# Mutating a nanobody against an slr1659 superfamily regulator

The nanobody covers a mostly helical surface of an slr1659 superfamily regulator from Nannocystis sp. The site combines small polar residues, a hydrophobic patch and several positively charged side chains.

Target sequence: MEVRETEAVVRFSPETATVYFSGALRLANVKAYDNVAKLLHAAAAQVGEQPLVLDFKELKFLNSSGITALSLFVVGARKAGKPQLKLVGSKATAWQQKSLANFQMLWKEVPLVIE

Starting nanobody: DVQLVESGGGLVQAGGSLRLSCAASGFSKNVLIEYWGRQAPGKGREWVSGISREEGRTAYASSVKGRFTISRDNAKNTLYLQMNNLKPEDTALYYCVKGPFIIFDEDEDADDYHYWGQGTQVTVSS

Modelled complex:
């Protein structure tokens, strides 16, 4: 499963149970992220009991609407009790340290790894 | 339209306490977190404390941890900040924010989902 935008790709790999984010996500509003949200929900349904990994290591930029869309997904997963999530980021990208910490405000035990 | 109105600011001596309130009216979309920021004279905005709407999970800036307590009354749609052991460096305009995430610094892009109060002044004399 894959969503291609002008400057970004979001791809789910069933083999690694991982959604890979790459490039720059700058969509106009939260509605514009609907296809990304659909990919995330489909990936969540497909991983079953395995944690779904959200890998941001190659994502150079994520705008406010993107952070909002991901926040809504994280809250939804928390409320449903599935899937378990794991967030992976990069030390090389300044936005990730603060923005990914916001997800732990929404879900206390969500694992976050900065590499 | 969403309106956030802060109250409870004032002049207090160092070591004193104040309790700030942020009353909200109107419908707000995609609000997941509510928080307090502050802005001292001639300084940029600084995040102080936040609380998640559904789980009530709290977080604090290191400069206020142990002295300030954030809380929310869902029935009154009101956010609170209890400020104890106040110091002169706490002097600032305190404002509440509601939105999907915490804006820690002023370098954020345009956002249709953050709602901002006008602030209440807190002045701590030595």
């Amino acid at each position: 499963m894959e969503v291609r935008e002008t400057e970004a790709v979001v791809r789910f790999s069933p083999e690694t149970a991982t959604v890979y984010f790459s490039g720059a996500l700058r969509l106009a509003n939260v509605k514009a992220y609907d296809n990304v949200a659909k990919l995330l929900h489909a990936a969540a349904a497909q991983v079953g009991e395995q944690p779904l990994v959200l890998d941001f290591k190659e994502l150079k930029f994520l705008n406010s609407s993107g952070i909002t869309a991901l926040s809504l997904f994280v809250v939804g997963a928390r409320k449903a009790g599935k899937p378990q999530l794991k967030l992976v980021g990069s030390k090389a990208t300044a936005w990730q340290q603060k923005s990914l910490a916001n997800f732990q405000m929404l879900w206390k035990e969500v694992p976050l790894v900065i590499e | 339209d969403v309106q956030l109105v802060e109250s409870g600011g004032g002049l207090v001596q160092a070591g004193g306490s104040l309790r700030l309130s942020c009353a909200a009216s109107g419908f707000s979309k995609n609000v997941l977190i509510e928080y307090w920021g502050r802005q001292a004279p001639g300084k940029g905005r600084e995040w102080v404390s936040g609380i998640s709407r559904e789980e009530g999970r709290t977080a604090y800036a290191s400069s206020v941890k142990g002295r300030f307590t954030i809380s929310r009354d869902n029935a009154k749609n009101t956010l609170y900040l209890q400020m104890n052991n106040l110091k002169p460096e706490d002097t600032a305009l305190y404002y509440c924010v509601k939105g999907p995430f915490i804006i820690f610094d002023e370098d954020e892009d345009a956002d249709d989902y953050h709602y901002w109060g006008q602030g209440t002044q807190v002045t701590v004399s030595s």

Residues are numbered sequentially along each chain, not by an antibody scheme. All structures and binding outcomes here are computational estimates, and none has been measured. Each variant is built on and compared with the current lead, initially the starting nanobody.

## 1. F104Y

Phe104, in the binder's CDR3 loop, rests against target Lys98. With tyrosine, the modelled interface improves. Tyr104 keeps the same contact, so the cause is unclear, though a hydroxyl may suit the polar surroundings. F104Y is carried forward.

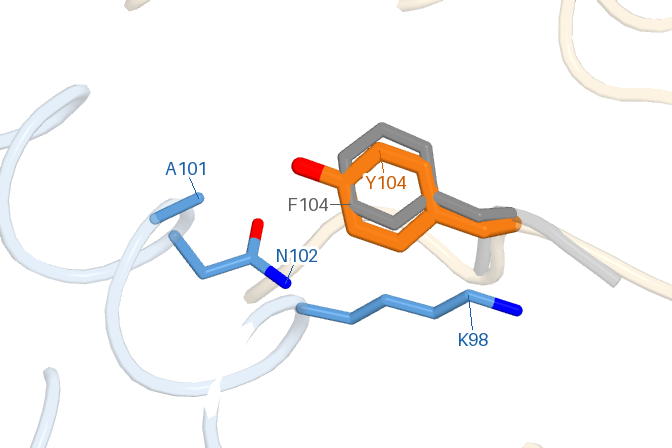
F104Y beside target Lys98, Ala101 and Asn102, with the old side chain gray, the new one orange and target residues blue. The close-ups each come from a single predicted structure, whose polar contacts are dashed; the text goes by what most predictions agree on, which may be fewer bonds.

## 2. F101Y

Phe101 in CDR3 touches target Ser64, Ile67 and Asn102. Tyrosine is predicted to be harmless but no better. The ring keeps all three partners, and its hydroxyl apparently adds little. Binder Tyr113 gains hydrogen bonds to target Val30 and Ser65, but the current lead stands.

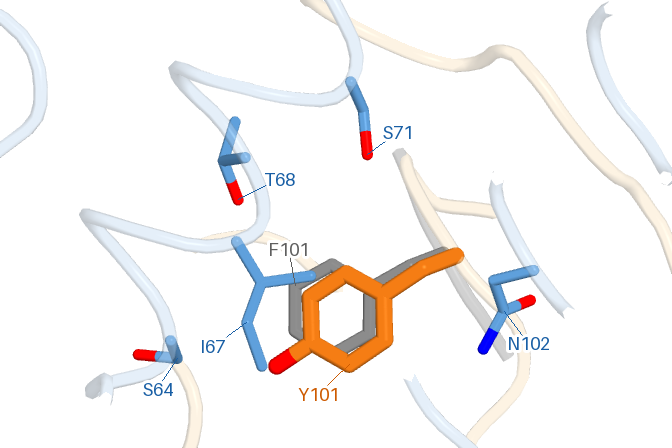
F101Y near target Ser64, Ile67 and Asn102.

## 3. R57K

Arg57 in CDR2 hydrogen-bonds to the target's Gln104 backbone and lies against Met105 and the like-charged Lys108. Lysine leaves the modelled interface about as good as before. It loses the hydrogen bond but touches all three residues, suggesting that packing matters more here. The mutation is not kept.

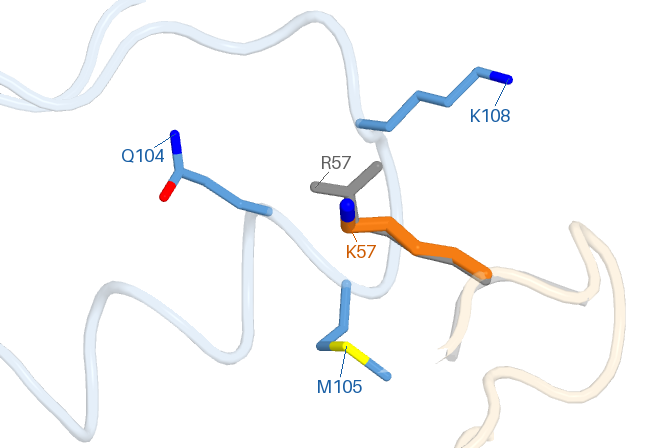
R57K with target Gln104, Met105 and Lys108.

## 4. F101N

Asparagine replaces the binder ring that meets target Ser64, Ile67 and Asn102. This is expected to hurt. Asn101 keeps Ile67 and hydrogen-bonds to target Thr68, but loses the other two partners, probably because it fills less space. Phe101 stays.

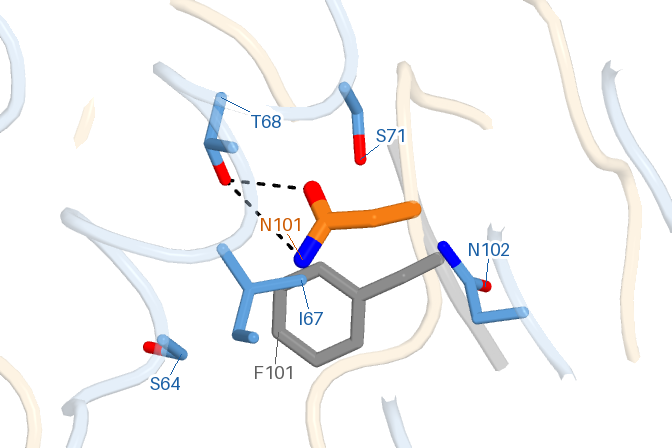
F101N among target Ser64, Ile67, Thr68 and Asn102.

## 5. F101L

The same phenylalanine, spanning target Ser64, Ile67 and Asn102, becomes leucine. The modelled interface deteriorates sharply. Leu101 touches target Ile67, Thr68 and Asn102 but misses Ser64, and some CDR2 contacts disappear. Hydrophobicity alone seems no substitute for a flat ring, and the variant is dropped.

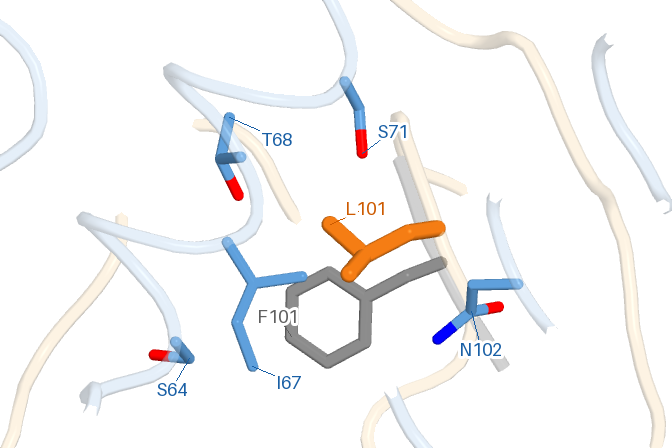
F101L beside target Ser64, Ile67, Thr68 and Asn102.

## 6. F101H and D105E

Two CDR3 residues change: Phe101, against target Ser64, Ile67 and Asn102, and Asp105, which forms a salt bridge with target Lys98. The pair is predicted to be advantageous.

His101 keeps the ring's partners and adds hydrogen bonds to target Ser64 and Thr68, while Glu105 preserves the salt bridge. Binder Asp111 also gains a hydrogen bond to Ser64. A polar ring plausibly suits these hydroxyl-bearing neighbors, but neither mutation is tested alone, so the credit cannot be divided. Both enter the current lead.

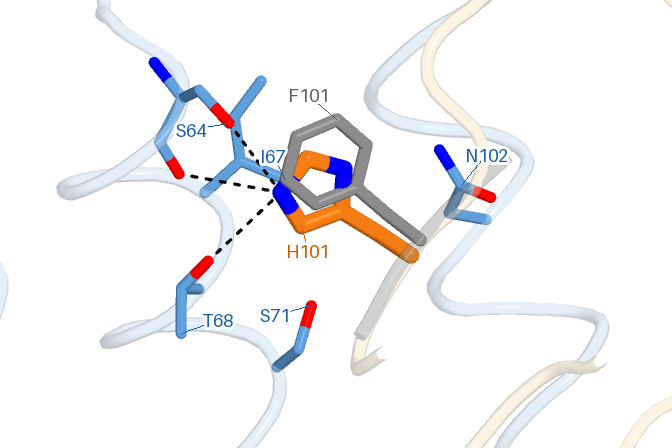
F101H with target Ser64, Ile67, Thr68 and Asn102.

## 7. L32G

Leu32 in CDR1 sits against target Ser71, Val75 and Leu106. Glycine is predicted to be severely damaging. It only grazes Val75 and Leu106, and binder Glu54 loses its salt bridges to target Arg78 and Lys79. Removing the side chain likely uncovers the hydrophobic patch and loosens the loop. Leu32 is retained.

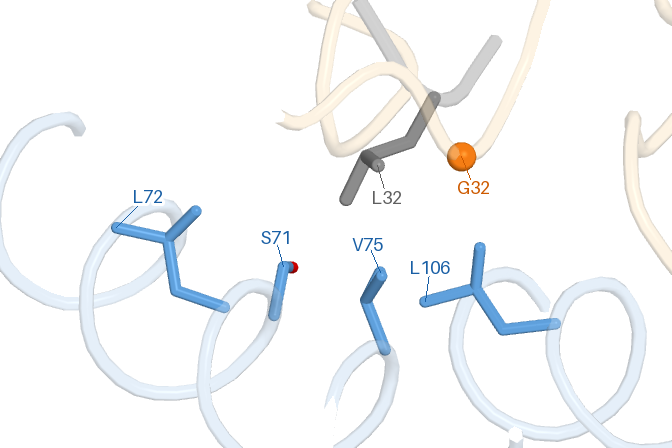
L32G facing target Ser71, Leu72, Val75 and Leu106.

## 8. Y104D

Binder Tyr104, lying along target Lys98, becomes aspartate. The modelled interface deteriorates, even though Asp104 forms a salt bridge with that lysine. A charge pair competing with water may be worth less than a ring against the lysine's hydrocarbon stem. The current lead is unchanged.

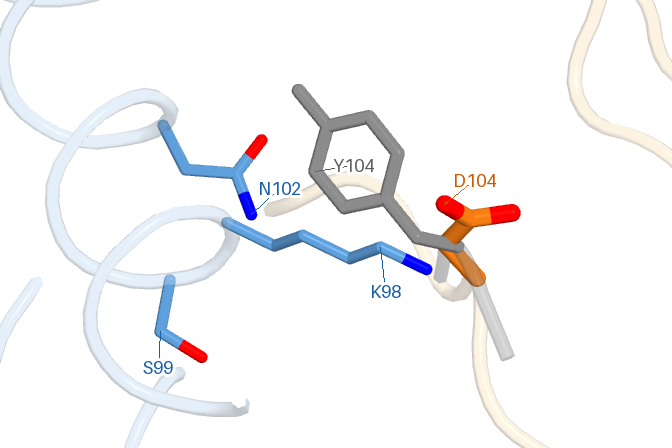
Y104D near target Lys98, Ser99 and Asn102.

## 9. Y104Q

Glutamine now takes the place of the same tyrosine beside target Lys98. The mutation is predicted to be harmful. Gln104 still touches the lysine, but a flexible amide probably offers a poorer packing surface than a broad ring. Tyr104 remains.

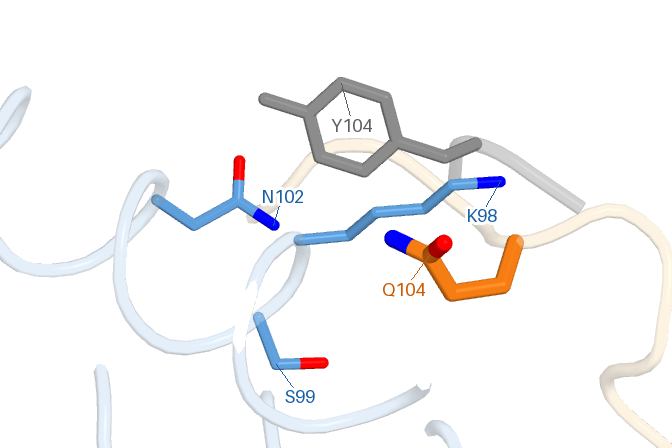
Y104Q beside target Lys98, Ser99 and Asn102.

## 10. R57V

Binder Arg57, which bonds to the target's Gln104 backbone and contacts Met105 and Lys108, becomes valine. This is expected to help. Val57 gives up the hydrogen bond but keeps both packing partners. Nearby, binder Glu55 gains contact with target Trp107 and loses its salt bridge to Arg78.

Unlike lysine, valine supplies hydrocarbon without placing positive charge near Lys108, which may explain the gain. This variant becomes the current lead.

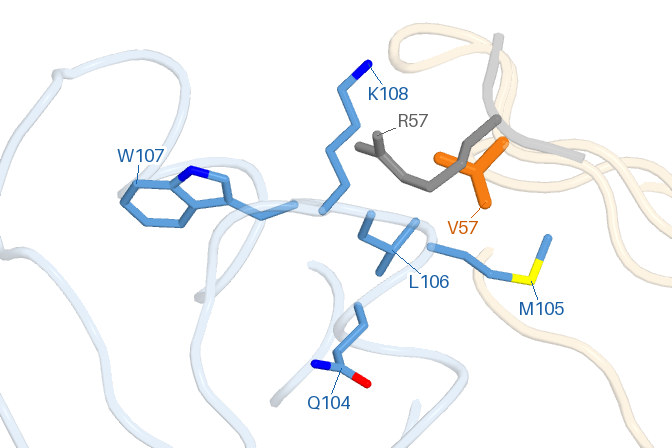
R57V alongside the target stretch from Gln104 to Lys108.

## 11. E106P

Glu106 in CDR3 has no lasting contact with the target. Proline is predicted to be tolerated, without benefit. It also finds no consistent partner, so the position seems to contribute little directly. The mutation is not adopted.

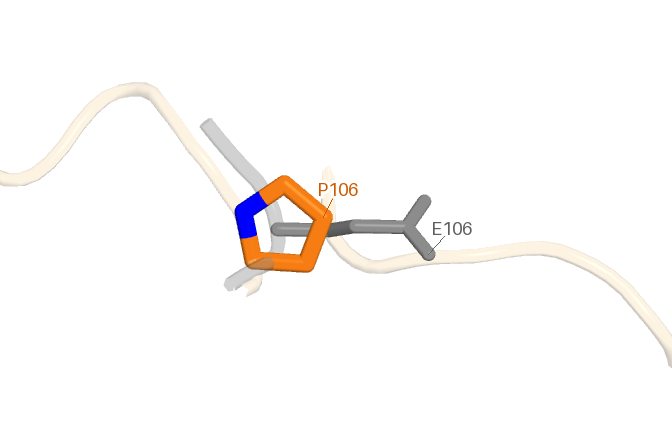
E106P, with no target residue near enough to draw.

## 12. H101L

Binder His101 hydrogen-bonds to target Ser64 and Thr68 and touches Ile67. With leucine, the modelled interface deteriorates greatly. Only the Ile67 contact survives at this position. Together with F101L, this suggests that a branched aliphatic side chain fits poorly where a ring sits well. His101 is kept.

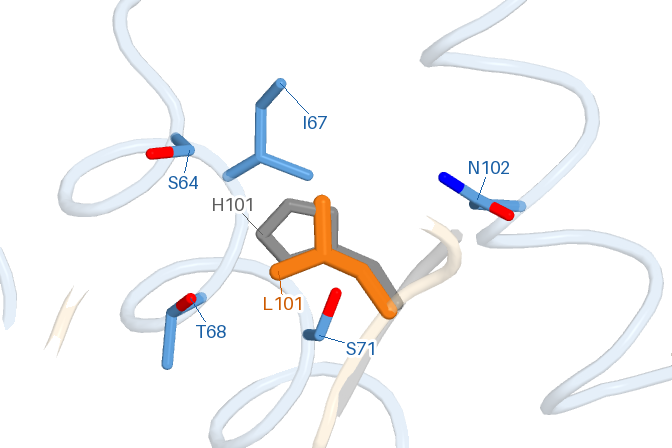
H101L among target Ser64, Ile67 and Thr68.

## 13. I33V

Ile33 in CDR1 leans on target Met105 and Leu106. Shortening it to valine is predicted to be harmless, with no clear gain. Val33 just brushes Leu106, while binder Asp109 gains a backbone hydrogen bond to target Ser64. The lost packing may be minor or offset. The current lead stands.

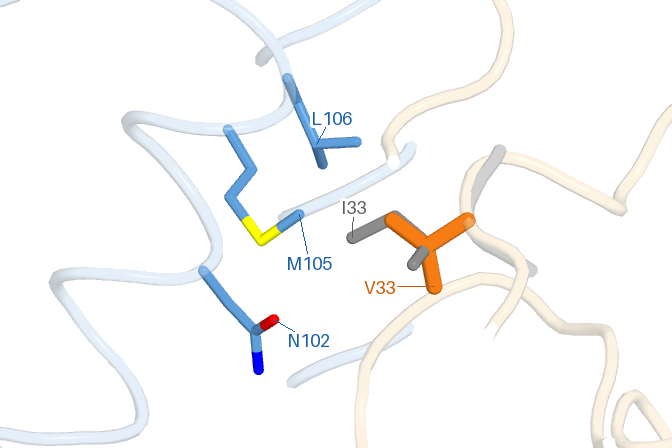
I33V near target Asn102, Met105 and Leu106.

## 14. V57S

Binder Val57, against target Met105 and Lys108, becomes serine. This is expected to hurt badly. The nanobody shifts on the target, Ser57 hydrogen-bonds to the backbone of target Val30, and binder Ser52 and Glu55 lose contacts. Serine may lack the nonpolar surface that valine, arginine and lysine all offer Met105. Val57 stays.

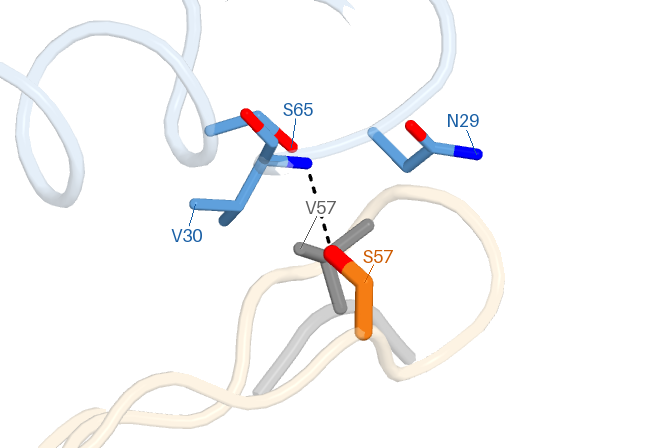
V57S near target Asn29, Val30 and Ser65, with the old binder laid onto the new pose.

## 15. E55N

Glu55 in CDR2 touches target Arg78 and Trp107 and hydrogen-bonds to the Lys108 backbone. Asparagine is predicted to be damaging. It bonds instead to the backbone of target Met105, with which binder Val57 loses contact. Glutamate's reach and negative charge probably suit this basic edge better, and it is retained.

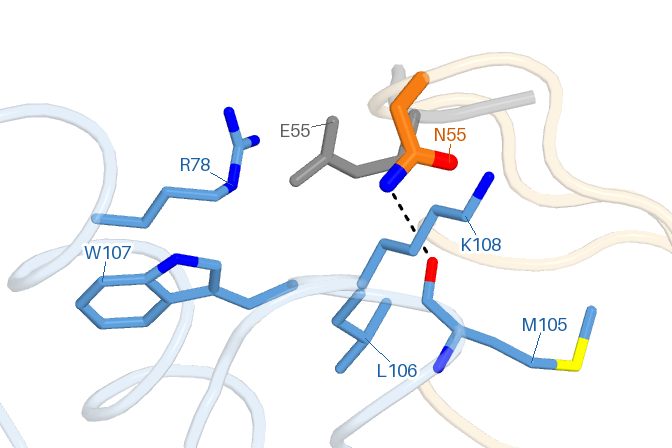
E55N with target Arg78, Met105, Trp107 and Lys108.

## 16. H101E and Y113T

In CDR3, His101 engages target Ser64, Ile67 and Thr68, while Tyr113 covers target Val30 and Thr68. Replacing them with glutamate and threonine is predicted to be very harmful. The nanobody can no longer be placed reliably, so contacts cannot explain the result. Losing two rings may remove too much packing, but neither mutation can be singled out. Both are discarded.

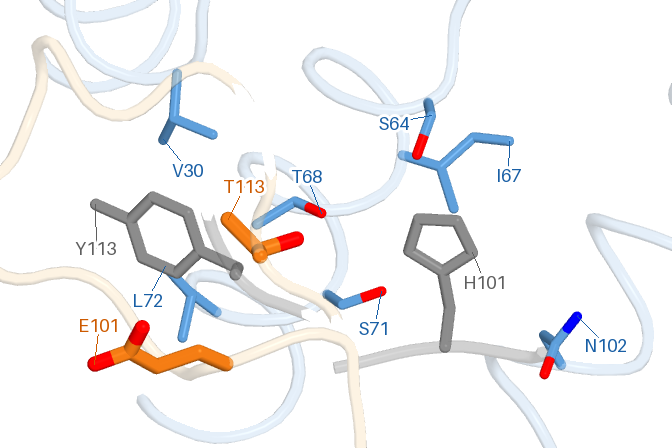
H101E and Y113T laid onto the earlier design's pose, near target Val30, Ser64, Ile67 and Thr68.

## The final design

The best design is variant 10, carrying R57V, F101H, F104Y and D105E. Its modelled interface improves greatly on the start and is predicted with confidence.

Final nanobody: DVQLVESGGGLVQAGGSLRLSCAASGFSKNVLIEYWGRQAPGKGREWVSGISREEGVTAYASSVKGRFTISRDNAKNTLYLQMNNLKPEDTALYYCVKGPHIIYEEDEDADDYHYWGQGTQVTVSS

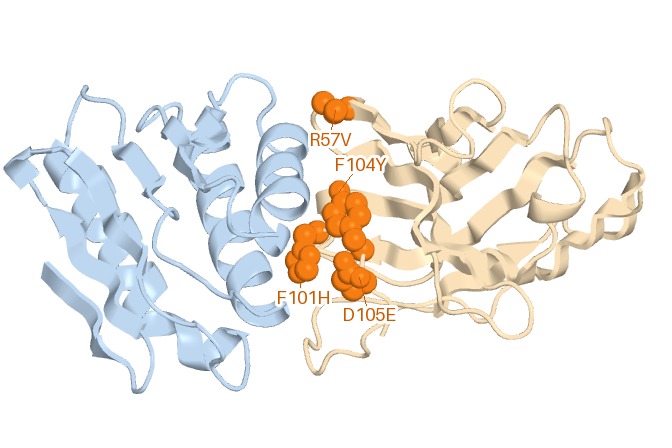
The final complex, with the target pale blue, the binder pale orange and side chains that differ from the start as orange spheres.

## What this target wants from a binder

In CDR3, the predictions favor a flat ring at position 101. Phenylalanine and tyrosine fare alike, and the best design uses histidine, introduced together with Glu105, to hydrogen-bond to target Ser64 and Thr68. At binder position 104, they favor tyrosine against target Lys98.

The hydrophobic patch appears to need nonpolar cover, with binder Leu32 on target Val75 and Leu106, and binder Val57 on target Met105. The target's basic edge, formed by Arg78, Lys79 and Lys108, is met by binder Glu54 and Glu55, though only Glu55 is tested by mutation.

In the binder, the predictions argue against glycine at 32, asparagine at 55, serine at 57, leucine or asparagine at 101, and aspartate or glutamine at 104. Across these variants, a new hydrogen bond or salt bridge is not expected to repay the loss of a well-fitting side chain.